Side-chain replacements in a minibinder against a metallo-hydrolase

A phenylalanine near the start of a target strand marked one end of the site, which ran along that strand and across neighboring helices and loops. The target was an M20/M25/M40 family metallo-hydrolase from Lactobacillaceae, possibly a single domain of it, and the binder had 84 residues. All structures and binding outcomes described here were computed predictions, not measurements.

Target sequence: MDKQRQIKLLQDLIKIETIDDHEKQVVDYLEKLFAPYGERVRFTRVPYQEDRQSVVISIGPTNGDFTLGFSGHMDVVNLGDRSAWKDDPFSGKLYDNDSKIYGRGTTDMKSGLAGMIGTFLTLLDENVVLKGELRLLATVGEGVSRSLCK

Starting binder sequence: LHFYIYVTANSSGSDETEKKLEQLISQFRKKLSDLIDEFADDDDDDDEFEYAYQMMSIILNFLLEIVRLANNDGAPDFQFFFFQ

Predicted structure:
């Protein structure tokens, strides 16, 4: 996955304002993102509250040699004092020759979540033959992710 | 906790595979530590300025290597928890 695709994916995630709400909008985004791969991708929504869902995205054989899971949360913490922010906290604006990206949740943990999504997209685009199952658990909070691993 | 990884293997891993896994984890931790040290900004602690492209790239490449290890060599059961 080239640099421009990585930046775009991360920006798309940052622009979805998941302050303890609206994680369903990330799930909807992911559904559209994985839709071109058809039956290669198993997509399971896990409702929690109105407009708040977790998702399990799976590729590879369910009866194979291993199960490998990546888990990360989609929600971000409250902005605090909005006036203290130098730019729009949901802009994904690039700084310092595109070496930095601005926004709530970049560190915790949309860059990690983007890395997980990018891993799945890379494997799908390269037509990698998996001997086991990969699961991406994009969650509402940490407790939900551990529950989904069961 | 930011994110975690788990593997449940249907076959046993090897000592060589476990050593490769330990090397991947060590390299990943070093790359992240070096990134944080390189771009430290001690005056900007109230906003989320982040090296998210480089951090995303490091995480993506680490996860791809974990998948390739499991897919080609067989991985042992393990869990990896990442905190910032």
């Amino acid at each position: 996955m080239d640099k421009q695709r990585q930046i775009k994916l991360l920006q798309d995630l940052i622009k979805i304002e998941t302050i303890d709400d609206h994680e369903k909008q990330v799930v909807d985004y992911l559904e559209k993102l994985f839709a071109p791969y058809g039956e290669r991708v198993r997509f399971t929504r896990v409702p929690y509250q109105e407009d708040r869902q977790s998702v399990v995205i799976s590729i590879g054989p369910t009866n194979g040699d291993f199960t490998l899971g990546f888990s990360g949360h989609m929600d971000v913490v409250n902005l605090g004092d909005r006036s203290a922010w130098k730019d729009d906290p949901f802009s994904g604006k690039l700084y310092d020759n595109d070496s930095k990206i601005y926004g709530r949740g970049t560190t915790d943990m949309k860059s990690g979540l983007a890395g997980m999504i990018g891993t799945f997209l890379t494997l799908l685009d390269e037509n990698v033959v998996l001997k086991g199952e990969l699961r991406l658990l994009a969650t509402v909070g940490e407790g939900v992710s551990r529950s989904l691993c069961k | 906790l930011h994110f975690y990884i788990y593997v449940t293997a249907n076959s046993s891993g090897s000592d060589e595979t476990e050593k490769k896994l330990e090397q991947l984890i060590s390299q990943f931790r070093k790359k992240l530590s070096d990134l944080i040290d390189e771009f430290a900004d001690d005056d900007d602690d109230d906003d989320e300025f982040e090296y998210a492209y480089q951090m995303m790239s490091i995480i993506l490449n680490f996860l791809l290597e974990i998948v390739r290890l499991a897919n080609n060599d067989g991985a042992p059961d393990f869990q990896f928890f990442f905190f910032q």

In the starting model, the binder's first strand paired with target residues T67 to S71. Its second helix ran from the target loop around T107, along the helix bearing T119, to the phenylalanine, F66. Each candidate carried one or two replacements in the binder and was compared with the incumbent, the best design up to that point.

1. V7->A shortened a strand residue that had rested against target L68. The variant was predicted to engage the target about as strongly as the incumbent, and the starting design was kept. A7 only grazed target T67 and L68, and binder N71 lost contact with target F66. The valine's packing apparently contributed little.

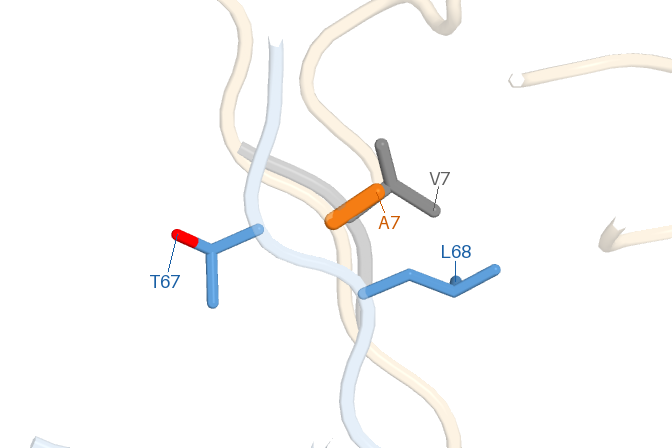
V7->A beside target T67 and L68, with the old side chain in gray, the new one in orange and target residues in blue. The close-ups each come from a single predicted structure, whose polar contacts are dashed; the text follows the consensus of the predictions, so the two can differ.

2. N71->D + Q84->L altered the helix and the C-terminus. N71 had touched target F66, L130 and K131 and hydrogen-bonded to the backbone of V129 and K131, while Q84 had touched target T107. By prediction, the mutant should bind less avidly than the incumbent. D71 kept the packing but lost the V129 bond, and L84 found no stable contact. Aspartate cannot donate a hydrogen bond as an amide does, which may have mattered, although either replacement could have been responsible.

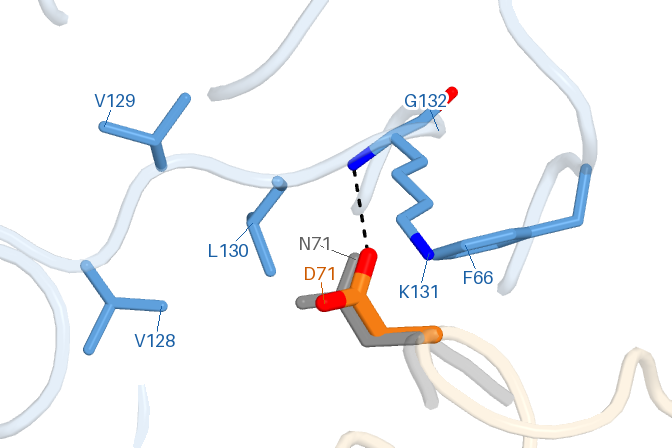
N71->D near target F66, V129, L130 and K131.

3. Y6->W enlarged a strand residue that had lain against target G69 and C149, with a backbone hydrogen bond to G69. The binder was expected to bind about as tightly as before, and the incumbent stayed. W6 preserved these contacts and also reached target T67 and R135. There seemed to be room for a larger ring but no reward for it.

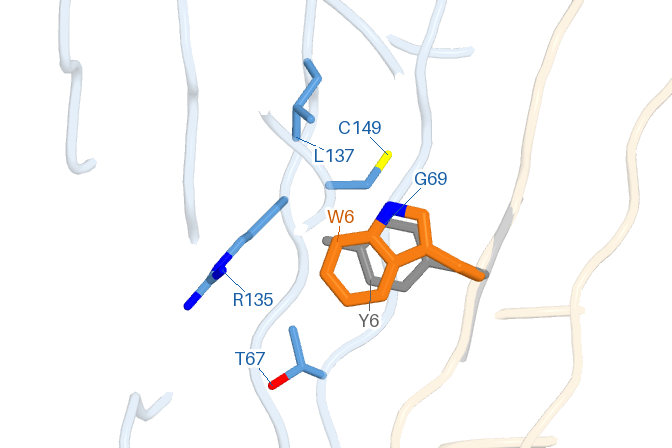
Y6->W with target T67, G69, R135 and C149.

4. Y6->H put a smaller, more polar ring at the same position over target G69 and C149. Variant and incumbent were predicted to bind about the same, so tyrosine remained. H6 reproduced both the packing and the backbone bond, suggesting that ring size mattered little here.

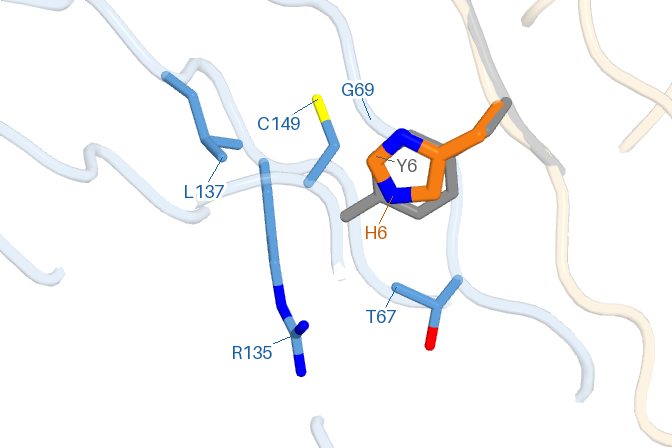
Y6->H with target G69 and C149.

5. V7->L + Y53->L changed the valine on target L68 and a helix tyrosine that had contacted target K3, Q6 and I7. The modeled complex suggested tighter binding, and this candidate became the incumbent. Binder L7 spanned target F66 and L68, while L53 settled against target I7, L10, K100 and I101. Binder N10 also gained packing on target F66 and a hydrogen bond to T67. Both leucines plausibly fitted their largely nonpolar surroundings better, but neither was tested alone.

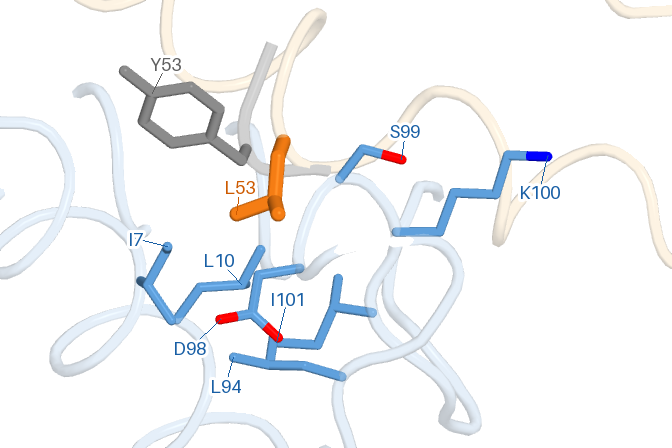
Y53->L among target I7, L10, K100 and I101.

6. M55->Q replaced a helix methionine that had made only glancing contact with target T107 and S111. The variant was predicted to engage the target more strongly than the incumbent and took its place, carrying both leucines forward. Q55 packed against target T107 and hydrogen-bonded to S111. An amide of similar length probably suited these hydroxyl-bearing neighbors better than a thioether.

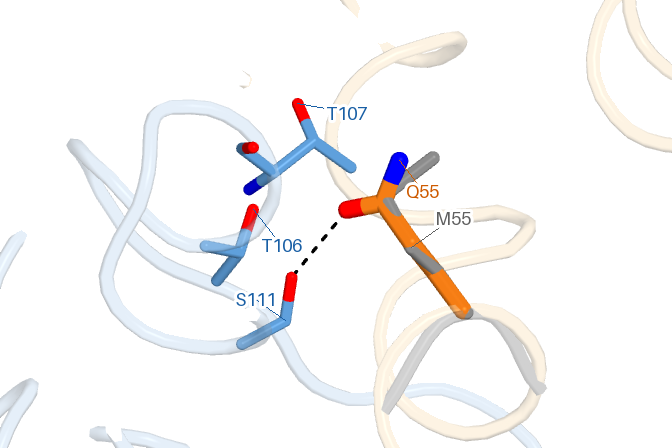
M55->Q beside target T107 and S111.

7. F3->A + Y6->W changed two strand aromatics: F3 had contacted target M109 and M116, and Y6 target G69 and C149. According to the model, this mutant should bind less avidly than the incumbent. A3 retained only target M109, whereas W6 added target F70 and L137. Binder H2, Y4 and L7 also lost some packing. Because Y6->W had been neutral in the starting design, removal of the ring between the methionines was the likelier cause.

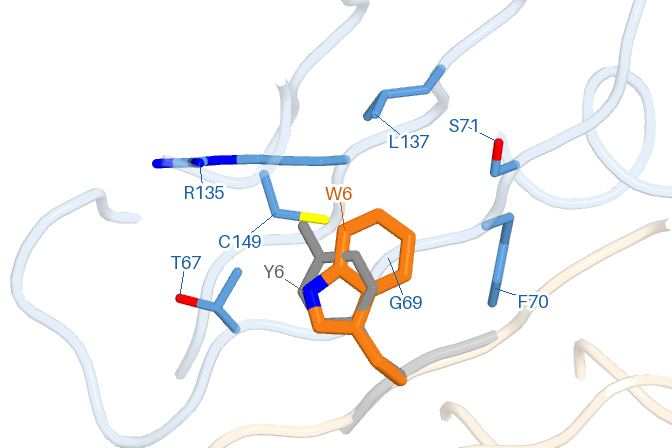
Y6->W with target G69, F70, L137 and C149.

8. H2->T replaced a loop histidine that had hydrogen-bonded to target D108 and leaned on E142. Binding was expected to be about as tight as before, and the replacement was not adopted. T2 gave up the D108 bond but formed one with target E142, still packing against it. One acidic partner apparently served as well as the other.

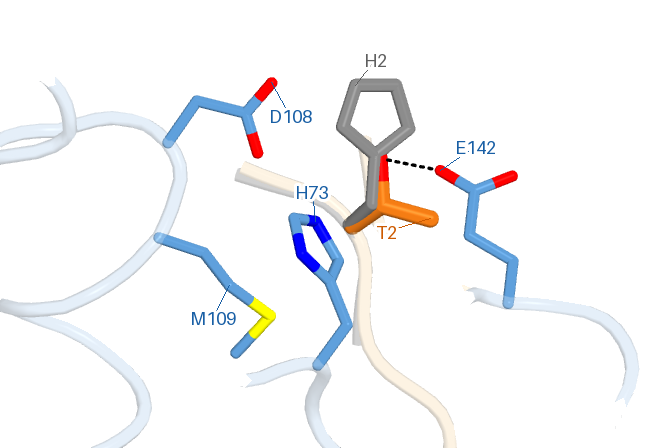
H2->T near target D108 and E142.

9. L7->K + I59->V changed the leucine on target F66 and L68 and a helix isoleucine on target G112. Against the incumbent, the variant was predicted to bind more weakly. K7 merely brushed target T67, and binder N10 lost its hydrogen bonds to target G64 and D65. V59 kept target G112 and added G115, which binder L60 no longer touched. A charge beside the nonpolar patch may have unsettled the end of the strand, though the valine could also have contributed.

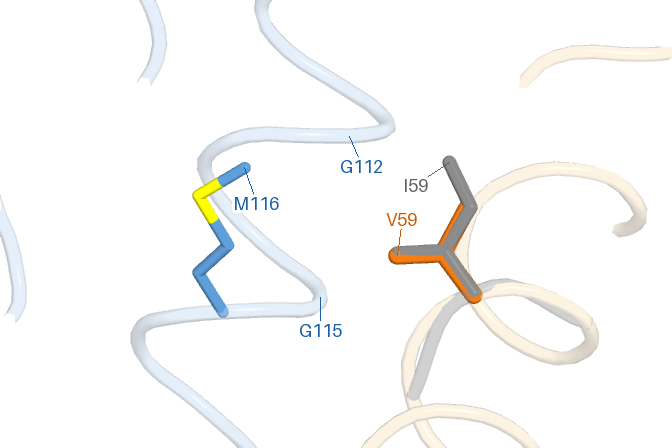
I59->V beside target G112 and G115.

10. Y6->L + E48->T replaced the ring on target G69 and C149 and a glutamate at the start of the helix. E48 had formed a salt bridge with target R104, hydrogen-bonded to G105 and T106, and touched T107. The modeled complex suggested looser binding than the incumbent's. L6 kept only its backbone bond to target G69, and T48 made only a backbone bond to target T107. Loss of the charged network was a plausible cause, but it could not be separated from loss of the ring.

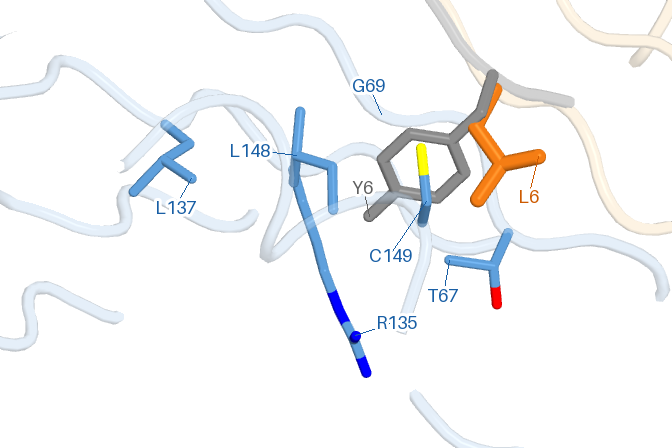
Y6->L near target G69 and C149.

11. F49->R substituted a charged side chain for a helix ring that had contacted target W85, Y95, Y102 and G103. The variant was predicted to engage the target about as strongly as the incumbent, which was retained. R49 left the aromatic cluster and lay against target T107. The contacts did not explain why this cost so little.

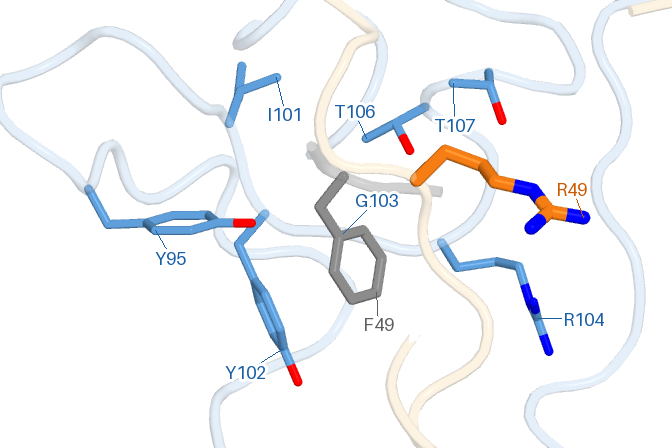
F49->R with target Y95, Y102, G103 and T107.

12. Q55->N + L64->V shortened two helix residues. Q55 had touched target T107 and bonded to S111, and L64 had covered target T119, T122 and L123. On the computed evidence, the mutant should bind less avidly than the incumbent. N55 kept the S111 bond but lost T107, while V64 reached only T119. A new salt bridge from binder R68 to target E126 appeared as that from binder E50 to target K100 disappeared. Reduced reach at either position could have accounted for the result.

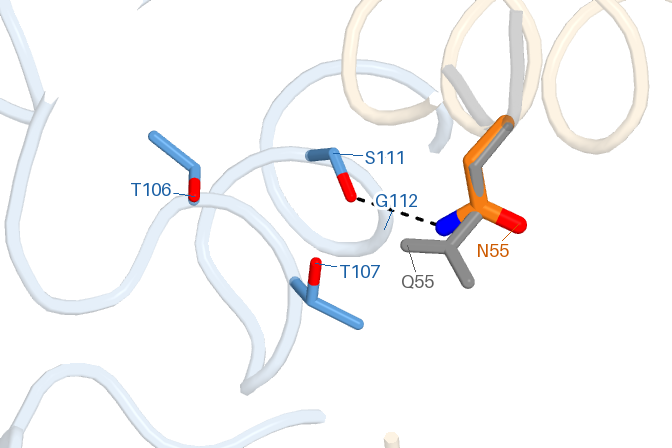
Q55->N beside target T107 and S111.

13. T8->S removed a methyl group from a strand residue whose backbone paired with target T67. The binder was expected to bind about as tightly, and threonine was kept. S8 maintained the pairing, consistent with a position that worked mainly through its backbone.

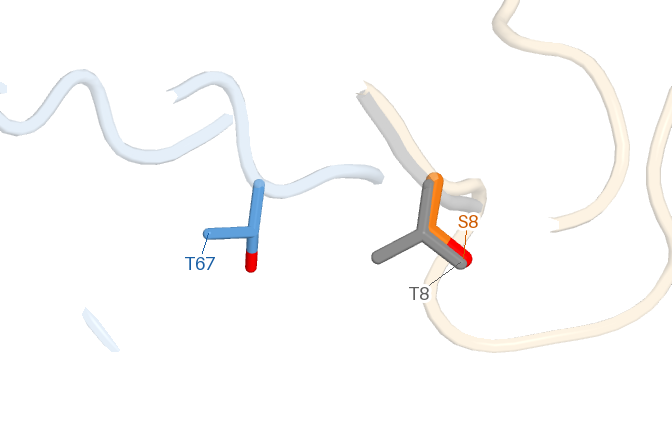
T8->S opposite target T67.

14. Y51->I + A70->E changed a helix tyrosine on target T107 and an alanine against target F66. Relative to the incumbent, the variant was predicted to bind far more weakly. It could not be placed on the target with confidence, so its contacts were unknown. Forcing a carboxylate into nonpolar surroundings could have been costly, but so could losing the tyrosine.

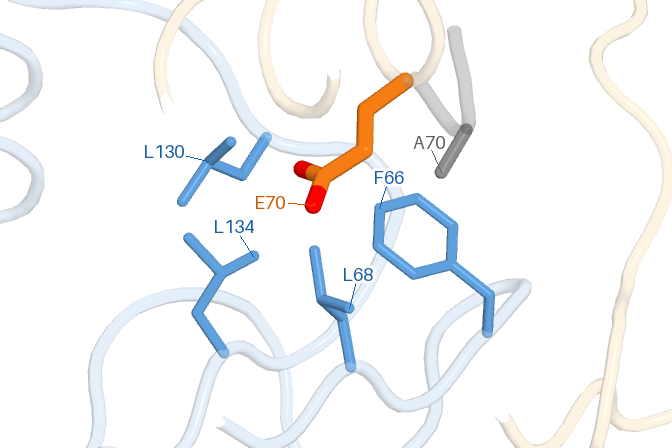
A70->E near target F66, L68, L130 and L134, with the variant laid onto the earlier design's pose.

15. L64->T placed a small polar residue where leucine had covered target T119, T122 and L123. The modeled complex suggested that this loosened binding relative to the incumbent. T64 scarcely reached target T119 and lost the other two, and binder N10 lost contacts with target F66 and T67. Threonine was probably too short and too polar to cover this part of the target helix.

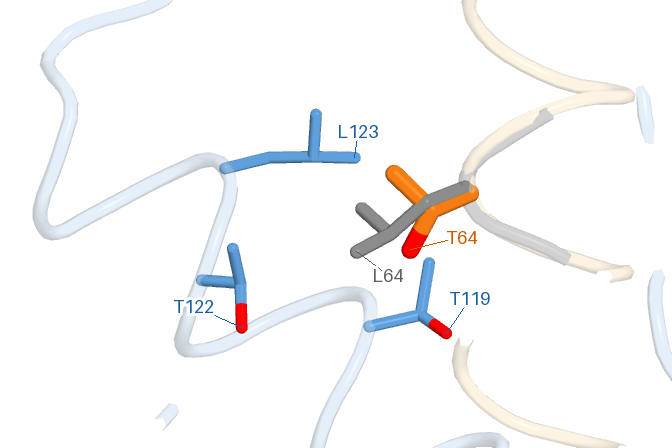
L64->T facing target T119, T122 and L123.

16. Y4->F removed the hydroxyl from a strand residue that had paired with target S71 and packed on S71 and S145. The variant was predicted to engage the target about as strongly as the incumbent and was not carried forward. F4 preserved these contacts and added target C149, so the hydroxyl appeared dispensable.

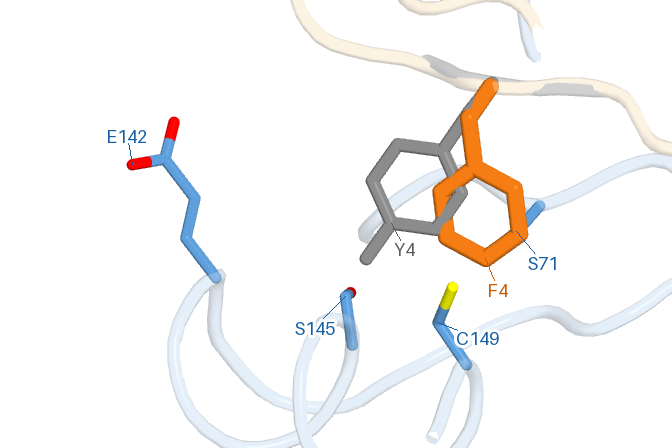
Y4->F with target S71, S145 and C149.

17. L60->G removed a helix side chain that had lain over target G115 and G118. By prediction, the mutant should bind less avidly than the incumbent. G60 made only a backbone hydrogen bond to target T119. The target's glycines leave a hollow that leucine presumably filled, and glycine may also have destabilized the binder helix.

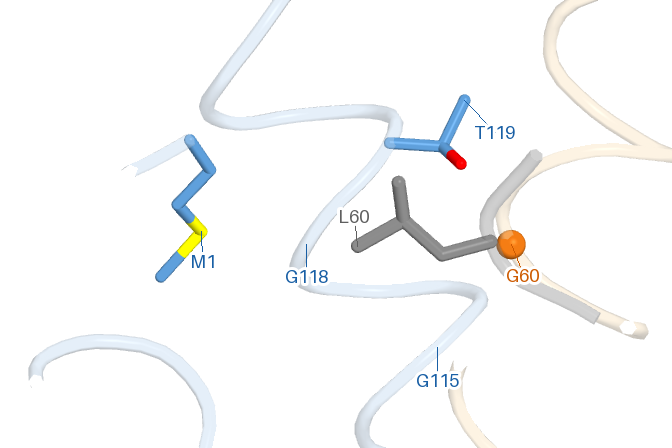
L60->G opposite target G115, G118 and T119.

18. A70->Y introduced a large ring where alanine had touched target F66. The binder was expected to bind less tightly than the incumbent. Y70 contacted target F66 and L68, but binder L7 and N10 both lost their packing on F66. The ring probably crowded out its neighbors, suggesting that the position suited a small residue.

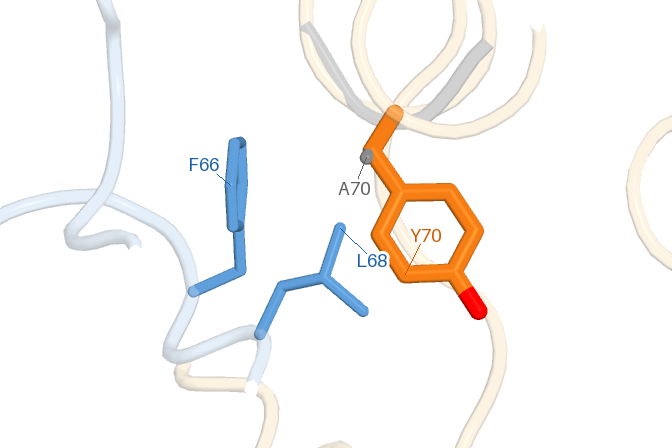
A70->Y against target F66 and L68.

19. L64->H placed a polar ring at the leucine position over target T119, T122 and L123. Compared with the incumbent, the variant was predicted to bind more weakly. H64 hydrogen-bonded to target T119 and packed on T119 and T122, but missed L123. Valine and threonine had also missed L123, so nonpolar contact with it probably mattered more than an added hydrogen bond.

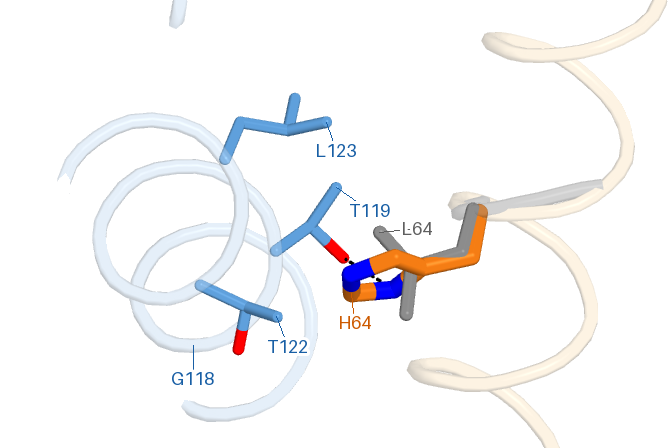
L64->H facing target T119, T122 and L123.

The best design overall was candidate 6, which carried V7->L + Y53->L + M55->Q. It was predicted to bind far better than the starting design, with a confidently modeled interface.

Final binder sequence: LHFYIYLTANSSGSDETEKKLEQLISQFRKKLSDLIDEFADDDDDDDEFEYALQQMSIILNFLLEIVRLANNDGAPDFQFFFFQ

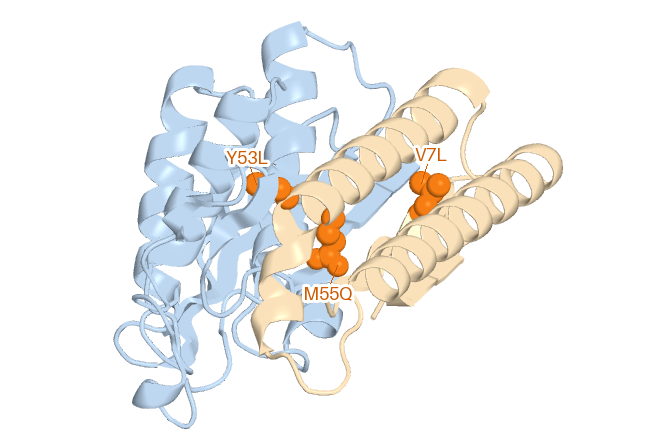
The final complex, with the target in pale blue, the binder in pale orange and the side chains that differ from the start as orange spheres.

The predictions favored a binder that paired a strand with target T67 to S71 and laid a largely nonpolar helix face alongside it. The clearest preferences were at single binder positions: leucine at 60 over target G115 and G118, leucine at 64 reaching target L123, a small residue at 70 beside target F66, and glutamine at 55 bonding to target S111. Evidence from paired replacements, and therefore less certain, favored leucines at binder positions 7 and 53, phenylalanine at 3 against the target methionines, glutamate at 48 for target R104, and asparagine at 71 for the target backbone at V129 and K131.

Binder positions 2, 4, 8 and 49 tolerated the alternatives tried, and position 6 accepted other rings, but new contacts there brought no predicted gain. The predictions argued against stripping or shortening the helix leucines at 60 and 64, making 64 polar, or adding bulk at 70. More tentatively, they disfavored charged side chains against target F66 and L68.